The binder, an antibody Fv, covered a surface of the NTF2 fold immunity protein from Mucilaginibacter formed by a helix, a loop bearing methionine, leucine and two glycines, and the C-terminus. All structures and effects on binding described here were computed, and none was tested by experiment.

Target sequence: MKYLTFAFLILLPLFGHSQKRTLLGPKVAMDELKEALTNKKDKQVNVDKVISDKQTAIAVAEAILFKIYGKEQIINERPYEVYFVNDYWILNGTLPEKMLGGCFLIVLSAKDGKVVRLTHYK

Starting design: VH: QVQLLESGAVLARPGTSVKISCKASGFTLSRSQIHWVKQRPGQGLEWIGGNSLIRDKKMYDPKFQGRVTITADTSTSTVFMELSSLRSEDTAVYYCARVDRGTLDYWGQGTLVTVSS VL: DIQMTQSPSSLSASVGDRVTITCKASQDIKNYLSWYQQKPEKAPKSLIYYAKRLEDGVPSRFSGSGSGTDYTLTISSLQPEDFATYYCLQLFGKPSTFGGGTKVEIK

Co-folded model of the target and the binder:
Amino acid sequence: MKYLTFAFLILLPLFGHSQKRTLLGPKVAMDELKEALTNKKDKQVNVDKVISDKQTAIAVAEAILFKIYGKEQIINERPYEVYFVNDYWILNGTLPEKMLGGCFLIVLSAKDGKVVRLTHYK
Amino acid sequence: QVQLLESGAVLARPGTSVKISCKASGFTLSRSQIHWVKQRPGQGLEWIGGNSLIRDKKMYDPKFQGRVTITADTSTSTVFMELSSLRSEDTAVYYCARVDRGTLDYWGQGTLVTVSS
Amino acid sequence: DIQMTQSPSSLSASVGDRVTITCKASQDIKNYLSWYQQKPEKAPKSLIYYAKRLEDGVPSRFSGSGSGTDYTLTISSLQPEDFATYYCLQLFGKPSTFGGGTKVEIK
């Protein structure tokens, strides 16, 4: 019985193809970068780790690996080995027993997402 | 910068052995793969075998198995290939090469082995 | 063993020509194919990896294409420094195997 009227309100934006967005612009972007690099007091709020689980680690790793090595090659190195050690995610591609050519290694800081190591010669 | 430096040319008698060295610099050998490639004079490239040091795994083409031994000394960043029971068809240039991204991206300069009859 | 059939074994071409070299694998190698250039008395040089990705510093006139069993190296406008022997290599299965090579000669 509640809120059939809310579904009706959701359909109103169909004419909103040109709904404008407030853009802050490139000058603000440069100021935000400068602030982020120089002011350590305004860091992450209430987050101990930005990569807190295996699923997130795989998603972050694949986003980087697909761009650098190609999606098809990286998918062929599934299933990955995935380990969490001392607040780092360690991911290795795998190869079938008969296959050569190396596979990837990526090491990510769980705390801030920094790429600590990235290679493809294992 | 990545480098693979091979040992000098060898003149050998039939039935003897030769051991070629390949010294690596600019990368961590113990976490890499090194492959060996043969090229007879005027002929094409032929894969001999490879060593994945991180996996502690060696692979050989069956036609070389039993005569070729690939080893490594990580303390000196050096990989070795030993070929025994030398024959005239073993006269060739022997290359070491690093595997990266499914390719042999850096190659040694090659070692000429000449087997005198 | 995976057999790599490379053709032609040699070709003659002029500067500016488009050159096409093919490698056919005896089974699907899932783009684990690389191309090498070799000049006389020199070690091979990696040109293309994973079928179509250019190595750093390789001129854009080189391109790779294909999938499955059929792969092609193309030089869009042949230059004087491109006269060399070209090889494909599969790193999909052991033993790894090279194609027989293609010698590109000046006409």
């Amino acid at each position: 019985m509640k809120y059939l009227t809310f579904a009706f309100l959701i359909l109103l934006p169909l004419f909103g193809h040109s709904q404008k967005r407030t853009l802050l612009g490139p000058k603000v972007a440069m100021d935000e970068l400068k602030e982020a690099l120089t002011n350590k007091k305004d860091k992450q709020v209430n987050v101990d780790k930005v990569i807190s689980d295996k699923q997130t680690a795989i998603a972050v790793a694949e986003a980087i690996l697909f761009k650098i090595y190609g999606k098809e090659q990286i998918i062929n190195e599934r299933p990955y080995e995935v380990y969490f050690v001392n607040d780092y995610w360690i991911l290795n591609g795998t190869l079938p027993e008969k296959m050569l050519g190396g596979c990837f290694l990526i090491v990510l800081s769980a705390k801030d997402g920094k790429v600590v190591r990235l290679t493809h010669y294992k | 910068q990545v480098q693979l430096l091979e040992s000098g040319a060898v003149l050998a008698r039939p039935g003897t052995s030769v051991k070629i060295s390949c010294k690596a610099s600019g990368f961590t050998l113990s976490r890499s793969q090194i492959h060996w490639v043969k090229q007879r004079p005027g002929q094409g490239l032929e894969w001999i075998g490879g060593n994945s040091l991180i996996r502690d795994k060696k692979m050989y083409d069956p036609k070389f198995q039993g005569r070729v031994t690939i080893t490594a000394d990580t303390s000196t960043s050096t990989v070795f290939m030993e070929l025994s029971s030398l024959r005239s068809e073993d006269t060739a240039v022997y290359y070491c090469a690093r595997v990266d991204r499914g390719t042999l991206d850096y190659w040694g300069q090659g070692t000429l082995v000449t087997v005198s009859s | 063993d995976i057999q790599m059939t490379q053709s032609p074994s040699s070709l003659s071409a002029s500067v500016g020509d488009r050159v096409t070299i093919t490698c056919k694998a005896s089974q699907d190698i899932k783009n684990y194919l690389s191309w090498y250039q070799q000049k006389p008395e020199k070690a091979p040089k990696s040109l293309i990896y994973y079928a179509k990705r250019l190595e750093d510093g390789v001129p854009s006139r080189f391109s790779g294409s294909g999938s499955g069993t059929d792969y092609t190296l193309t030089i869009s406008s042949l230059q004087p420094e491109d006269f060399a022997t070209y090889y494909c290599l599969q790193l999909f299965g052991k033993p790894s195997t090279f194609g027989g090579g293609t010698k590109v000669e000046i006409k």

Binder residues are marked HC (heavy chain) or LC (light chain). Numbering is sequential along each chain and follows no antibody scheme.

## Variant 1

HC Q33A with LC L91Q ranked worse than the starting design. HC Gln33 had hydrogen-bonded to the backbone of target Lys122, while LC Leu91 only grazed target Met99, Leu100 and Gly101. The variant could not be placed reliably. Alanine cannot supply that side-chain bond, but either change may have been responsible.

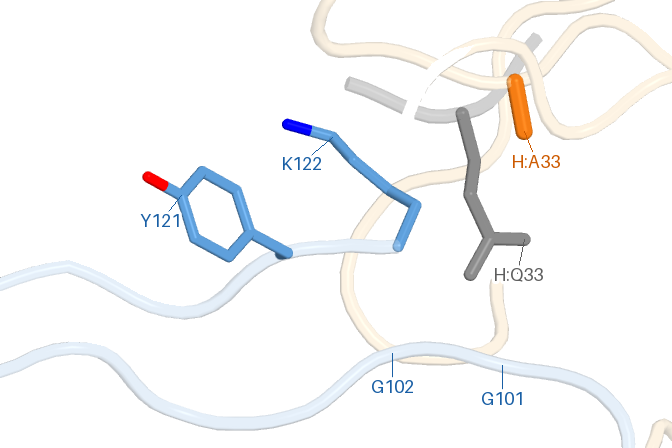
HC Q33A near target Tyr121 and Lys122, with the old side chain gray, the new one orange and target residues blue. Dashes in these pictures mark polar contacts in a single prediction; the discussion ignores those that don't recur across predictions.

## Variant 2

HC R31E/G102H outperformed the starting design in silico and became the current lead. In CDR-H1, HC Arg31 had sat near the like-charged target Arg117; glutamate merely brushed target Lys122. In CDR-H3, HC Gly102 had shared a backbone hydrogen bond with target Gly101, whereas histidine lay against that residue and bonded to the backbone of target Gly102. Relieved repulsion, a closer fit to the glycines, or both may have helped.

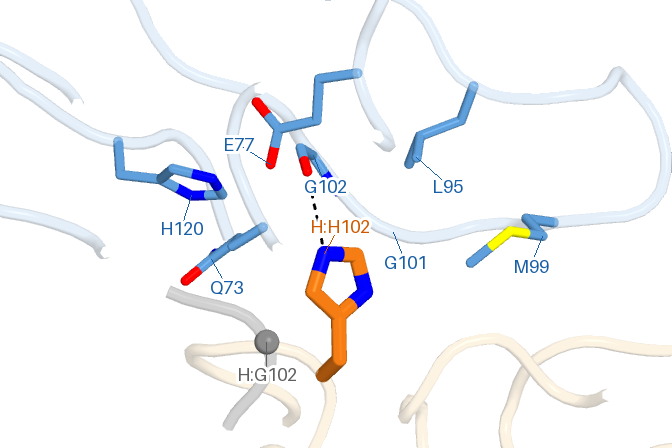
HC G102H beside target Met99, Gly101, Gly102 and His120.

## Variant 3

HC E31G/H102R was far inferior to the current lead by the score. HC Glu31 had made little contact, but HC His102 had fitted against the target's glycine pair. No dependable complex emerged. A long, charged arginine may suit that spot poorly, although the new glycine could also have loosened CDR-H1.

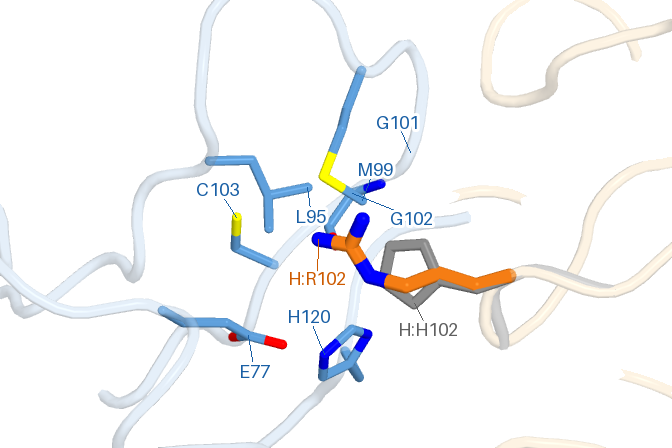
HC H102R, overlaid on the earlier design's pose, near target Glu77, Gly101 and Gly102.

## Variant 4

HC N51V/D100R with LC F92Y ranked far worse than the current lead. HC Asp100 had formed a salt bridge with target Lys122, LC Phe92 had rested against target Lys98 and Met99, and HC Asn51 had skimmed target Leu100. The new contacts were uncertain. Charge reversal opposite target Lys122 was a plausible cause, but was not isolated.

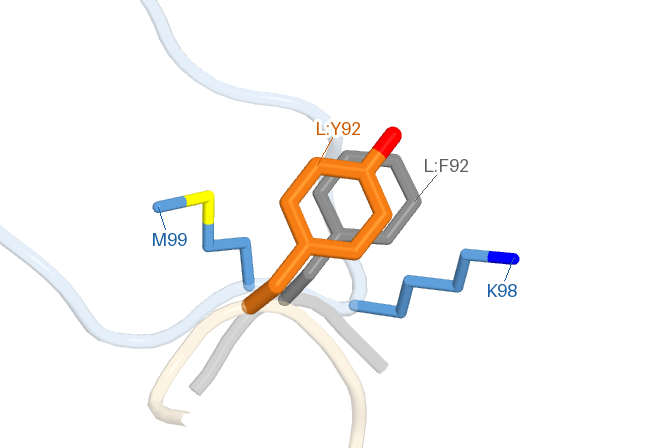
LC F92Y beside target Lys98 and Met99.

## Variant 5

Combining HC E31R/H102Y with LC L91Q gave a variant that greatly underperformed the current lead in silico. It restored the arginine once near target Arg117, removed the histidine bonded to target Gly102, and put a polar group at the edge of target Met99. Without a reliable binding geometry, their contributions remained unclear.

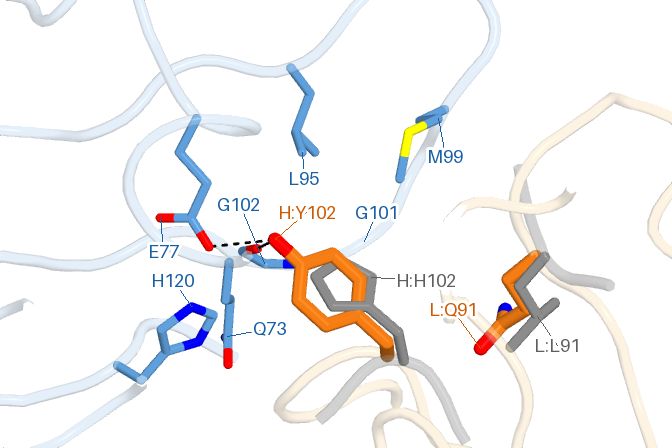
HC H102Y and LC L91Q around target Met99, Gly101 and Gly102.

## Variant 6

HC K57L/L104F with LC Y32L also ranked far worse than the current lead. HC Lys57 had bonded to the backbone of target Glu97 and flanked target Leu100, and LC Tyr32 had covered target Asn76 and Met99. HC Leu104 had lacked steady target contact. The variant's placement was uncertain, but leucine offers neither lysine's amine nor tyrosine's flat ring, and either loss may have mattered.

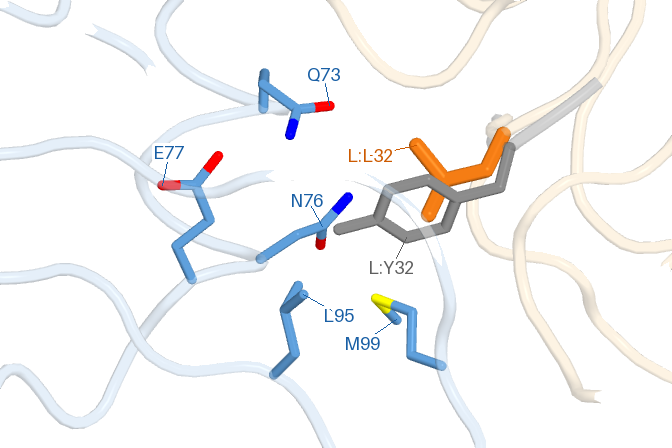
LC Y32L near target Asn76 and Met99.

## Variant 7

By the score, HC N51T/D100T was inferior to the current lead. HC Asn51 had been marginal to target Leu100, whereas replacing HC Asp100 removed the charge paired with target Lys122. The latter seemed the likelier cost, though no trustworthy pose was available to support this.

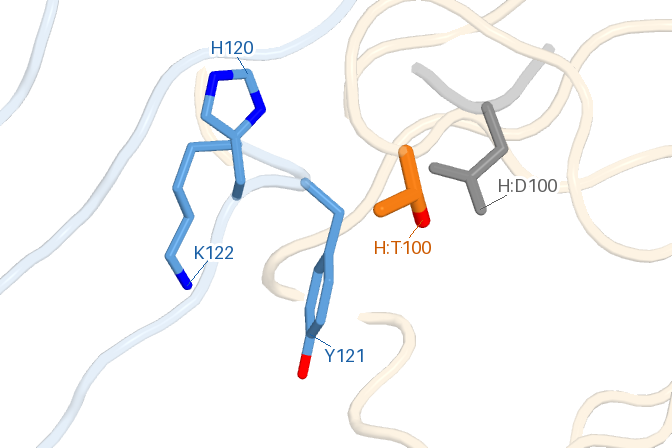
HC D100T near target His120, Tyr121 and Lys122.

## Variant 8

HC I54Y/R101N with LC Y50F ranked better and replaced the current lead. In CDR-H2, HC Tyr54 kept isoleucine's contact with target Tyr121, now pairing two aromatic residues. HC Arg101 had held no steady contact in the preceding lead, while the shorter asparagine hydrogen-bonded to Gln73 on the target helix. In CDR-L2, LC Phe50 gave up tyrosine's bond to target Asn76 and lay across target Glu72 and Gln73. No single change could be credited.

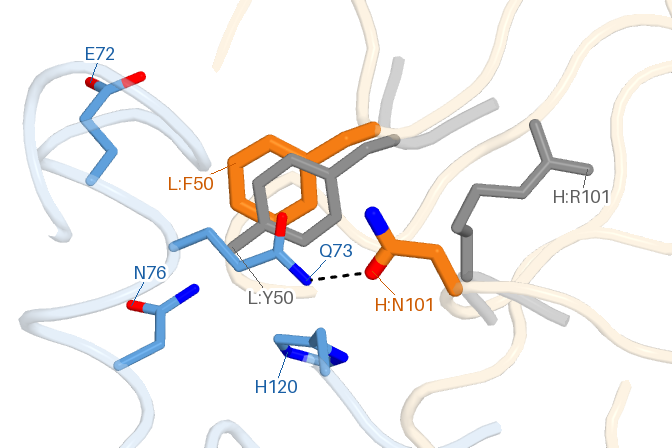
LC Y50F and HC R101N near target Glu72, Gln73 and Asn76.

## Variant 9

HC Y54F with LC K30R/Y32N heavily underperformed the current lead in silico. HC Tyr54 had met target Tyr121, the backbone of LC Lys30 had bonded to target Asn76, and LC Tyr32 had spanned target Asn76 and Met99. The new arrangement was unresolved. Because the other changes were conservative, losing the LC Tyr32 ring was the most plausible cause.

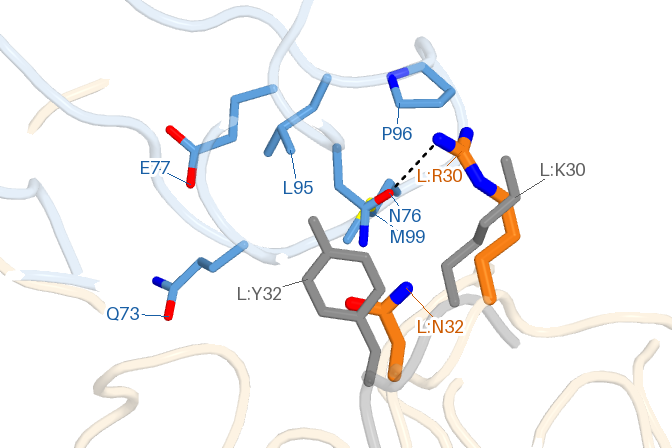
LC K30R/Y32N near target Asn76, Glu77 and Met99.

## Variant 10

HC E31W/N101Y with LC K30H proved far inferior to the current lead by the score. Bulky rings replaced the glutamate bordering target Lys122 and the asparagine bonded to target Gln73, and may have crowded the interface. LC His30 could in principle have kept the backbone bond to target Asn76, but the model was too uncertain to tell.

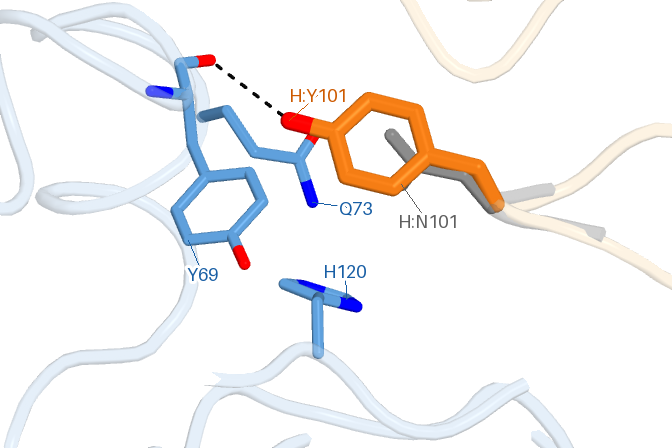
HC N101Y among target Tyr69, Gln73 and His120.

## Variant 11

LC K94A alone was superior by the score and became the current lead. In CDR-L3, LC Lys94 had scarcely reached target Lys98; with alanine, the two backbones formed a hydrogen bond, although LC Phe92 lost its contact with that target lysine. Removing a long, positive side chain beside another probably let the loops approach.

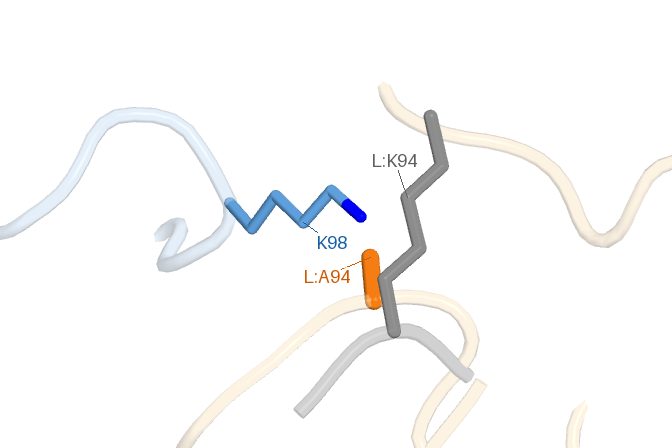
LC K94A beside target Lys98.

## Variant 12

HC D100M with LC Y32N/G93E ranked far worse than the current lead. HC Met100 leaned on target Tyr121 in place of the salt bridge to target Lys122. LC Asn32 only skimmed the patch tyrosine had covered, and LC Glu93 met target Lys98 more fully than glycine had. The binder shifted, and HC Gln33 and HC Tyr54 lost their contacts with the target's C-terminal residues. New salt bridges from HC Glu31 to target Arg117 and Lys122 apparently did not compensate.

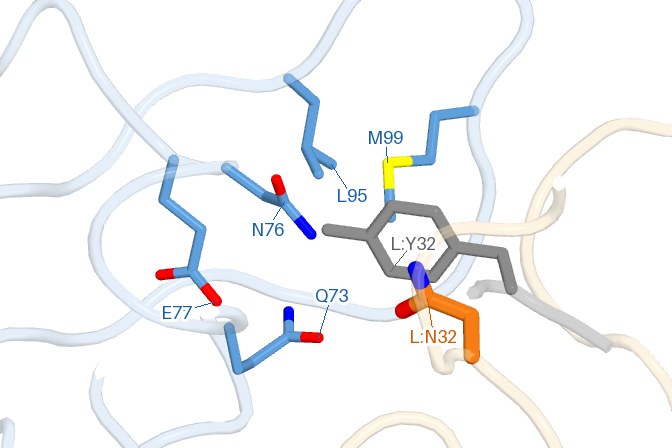
LC Y32N near target Gln73, Asn76 and Met99.

## Variant 13

HC K57S/D100N with LC F50W underperformed the current lead in silico by a wide margin. The short HC Ser57 lost lysine's hold on target Glu97 and Leu100, and neutral HC Asn100 traded the salt bridge for contact with target Tyr121. LC Trp50 covered the same helix residues as phenylalanine. The binder shifted and HC Glu31 again paired with target Arg117 and Lys122, suggesting that the charge of HC Asp100 had helped fix the orientation.

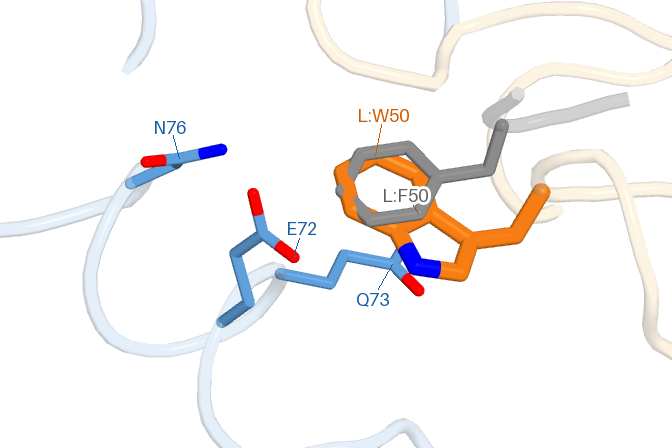
LC F50W near target Glu72, Gln73 and Asn76.

## Variant 14

The single change LC G93W was far inferior to the current lead by the score. Glycine had made only glancing contact with target Lys98, whereas tryptophan rested against target Pro96 and Lys98. The added contact did not explain the result; CDR-L3 may have needed glycine's small size or backbone freedom.

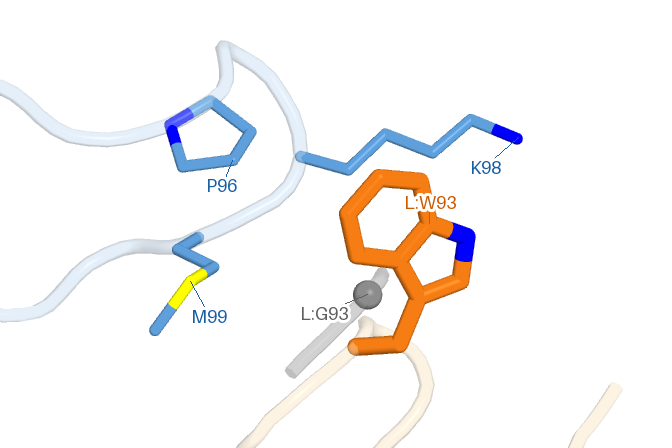
LC G93W near target Pro96, Lys98 and Met99.

## Variant 15

HC K58P ranked worse than the current lead. Lysine had brushed target Leu100 and proline made no steady contact, while HC His102 gained contact with target Met99. These small differences explained little, though proline may have strained the CDR-H2 backbone between two contacting residues.

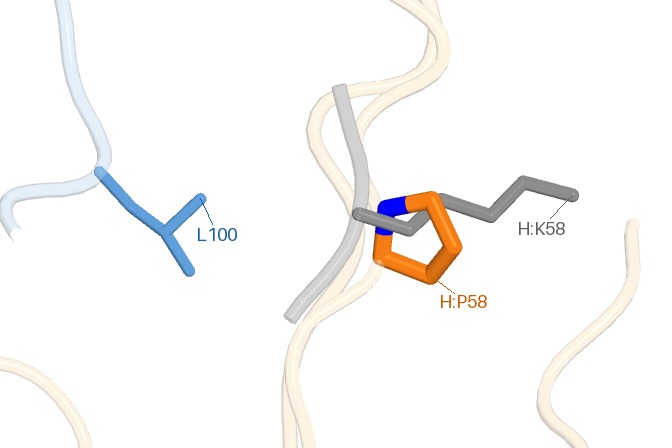
HC K58P near target Leu100.

## The resulting design

Variant 11 was the best overall, carrying HC R31E/I54Y/R101N/G102H and LC Y50F/K94A. It ranked far better than the starting design, and its interface was predicted with moderate confidence.

Final design: VH: QVQLLESGAVLARPGTSVKISCKASGFTLSESQIHWVKQRPGQGLEWIGGNSLYRDKKMYDPKFQGRVTITADTSTSTVFMELSSLRSEDTAVYYCARVDNHTLDYWGQGTLVTVSS VL: DIQMTQSPSSLSASVGDRVTITCKASQDIKNYLSWYQQKPEKAPKSLIYFAKRLEDGVPSRFSGSGSGTDYTLTISSLQPEDFATYYCLQLFGAPSTFGGGTKVEIK

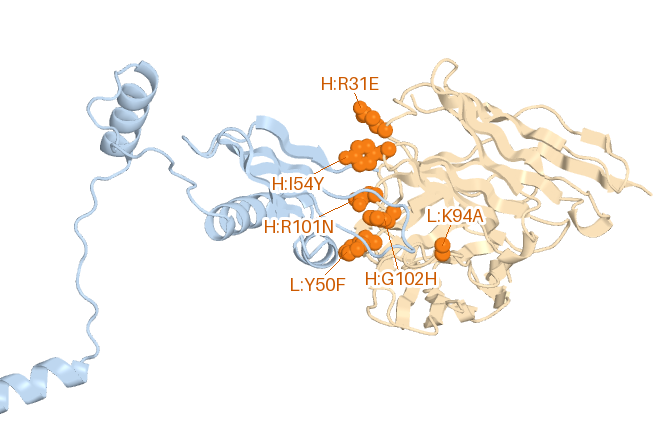
The whole final complex, with the target pale blue, the binder pale orange and side chains that differ from the start as orange spheres.

Along the target loop, the predictions favored aromatic LC Tyr32 and LC Phe92 against target Met99, with HC Gln33, HC Lys57 and HC Met59 around target Leu100, the first two also bonding to the target backbone. HC His102 suited target Gly101, and small LC Gly93 and LC Ala94 suited the space beside target Lys98. At the C-terminus, they favored acidic HC Asp100 opposite target Lys122 and aromatic HC Tyr54 on target Tyr121. On the helix, compact, polar HC Asn101 and the ring of LC Phe50 met target Gln73.

Most of these preferences were inferred from combined changes, as were the cautions against losing the HC Asp100 charge or the LC Tyr32 ring. Single changes showed most directly what the predictions disfavored: tryptophan at LC 93, lysine rather than alanine at LC 94, and proline at HC 58.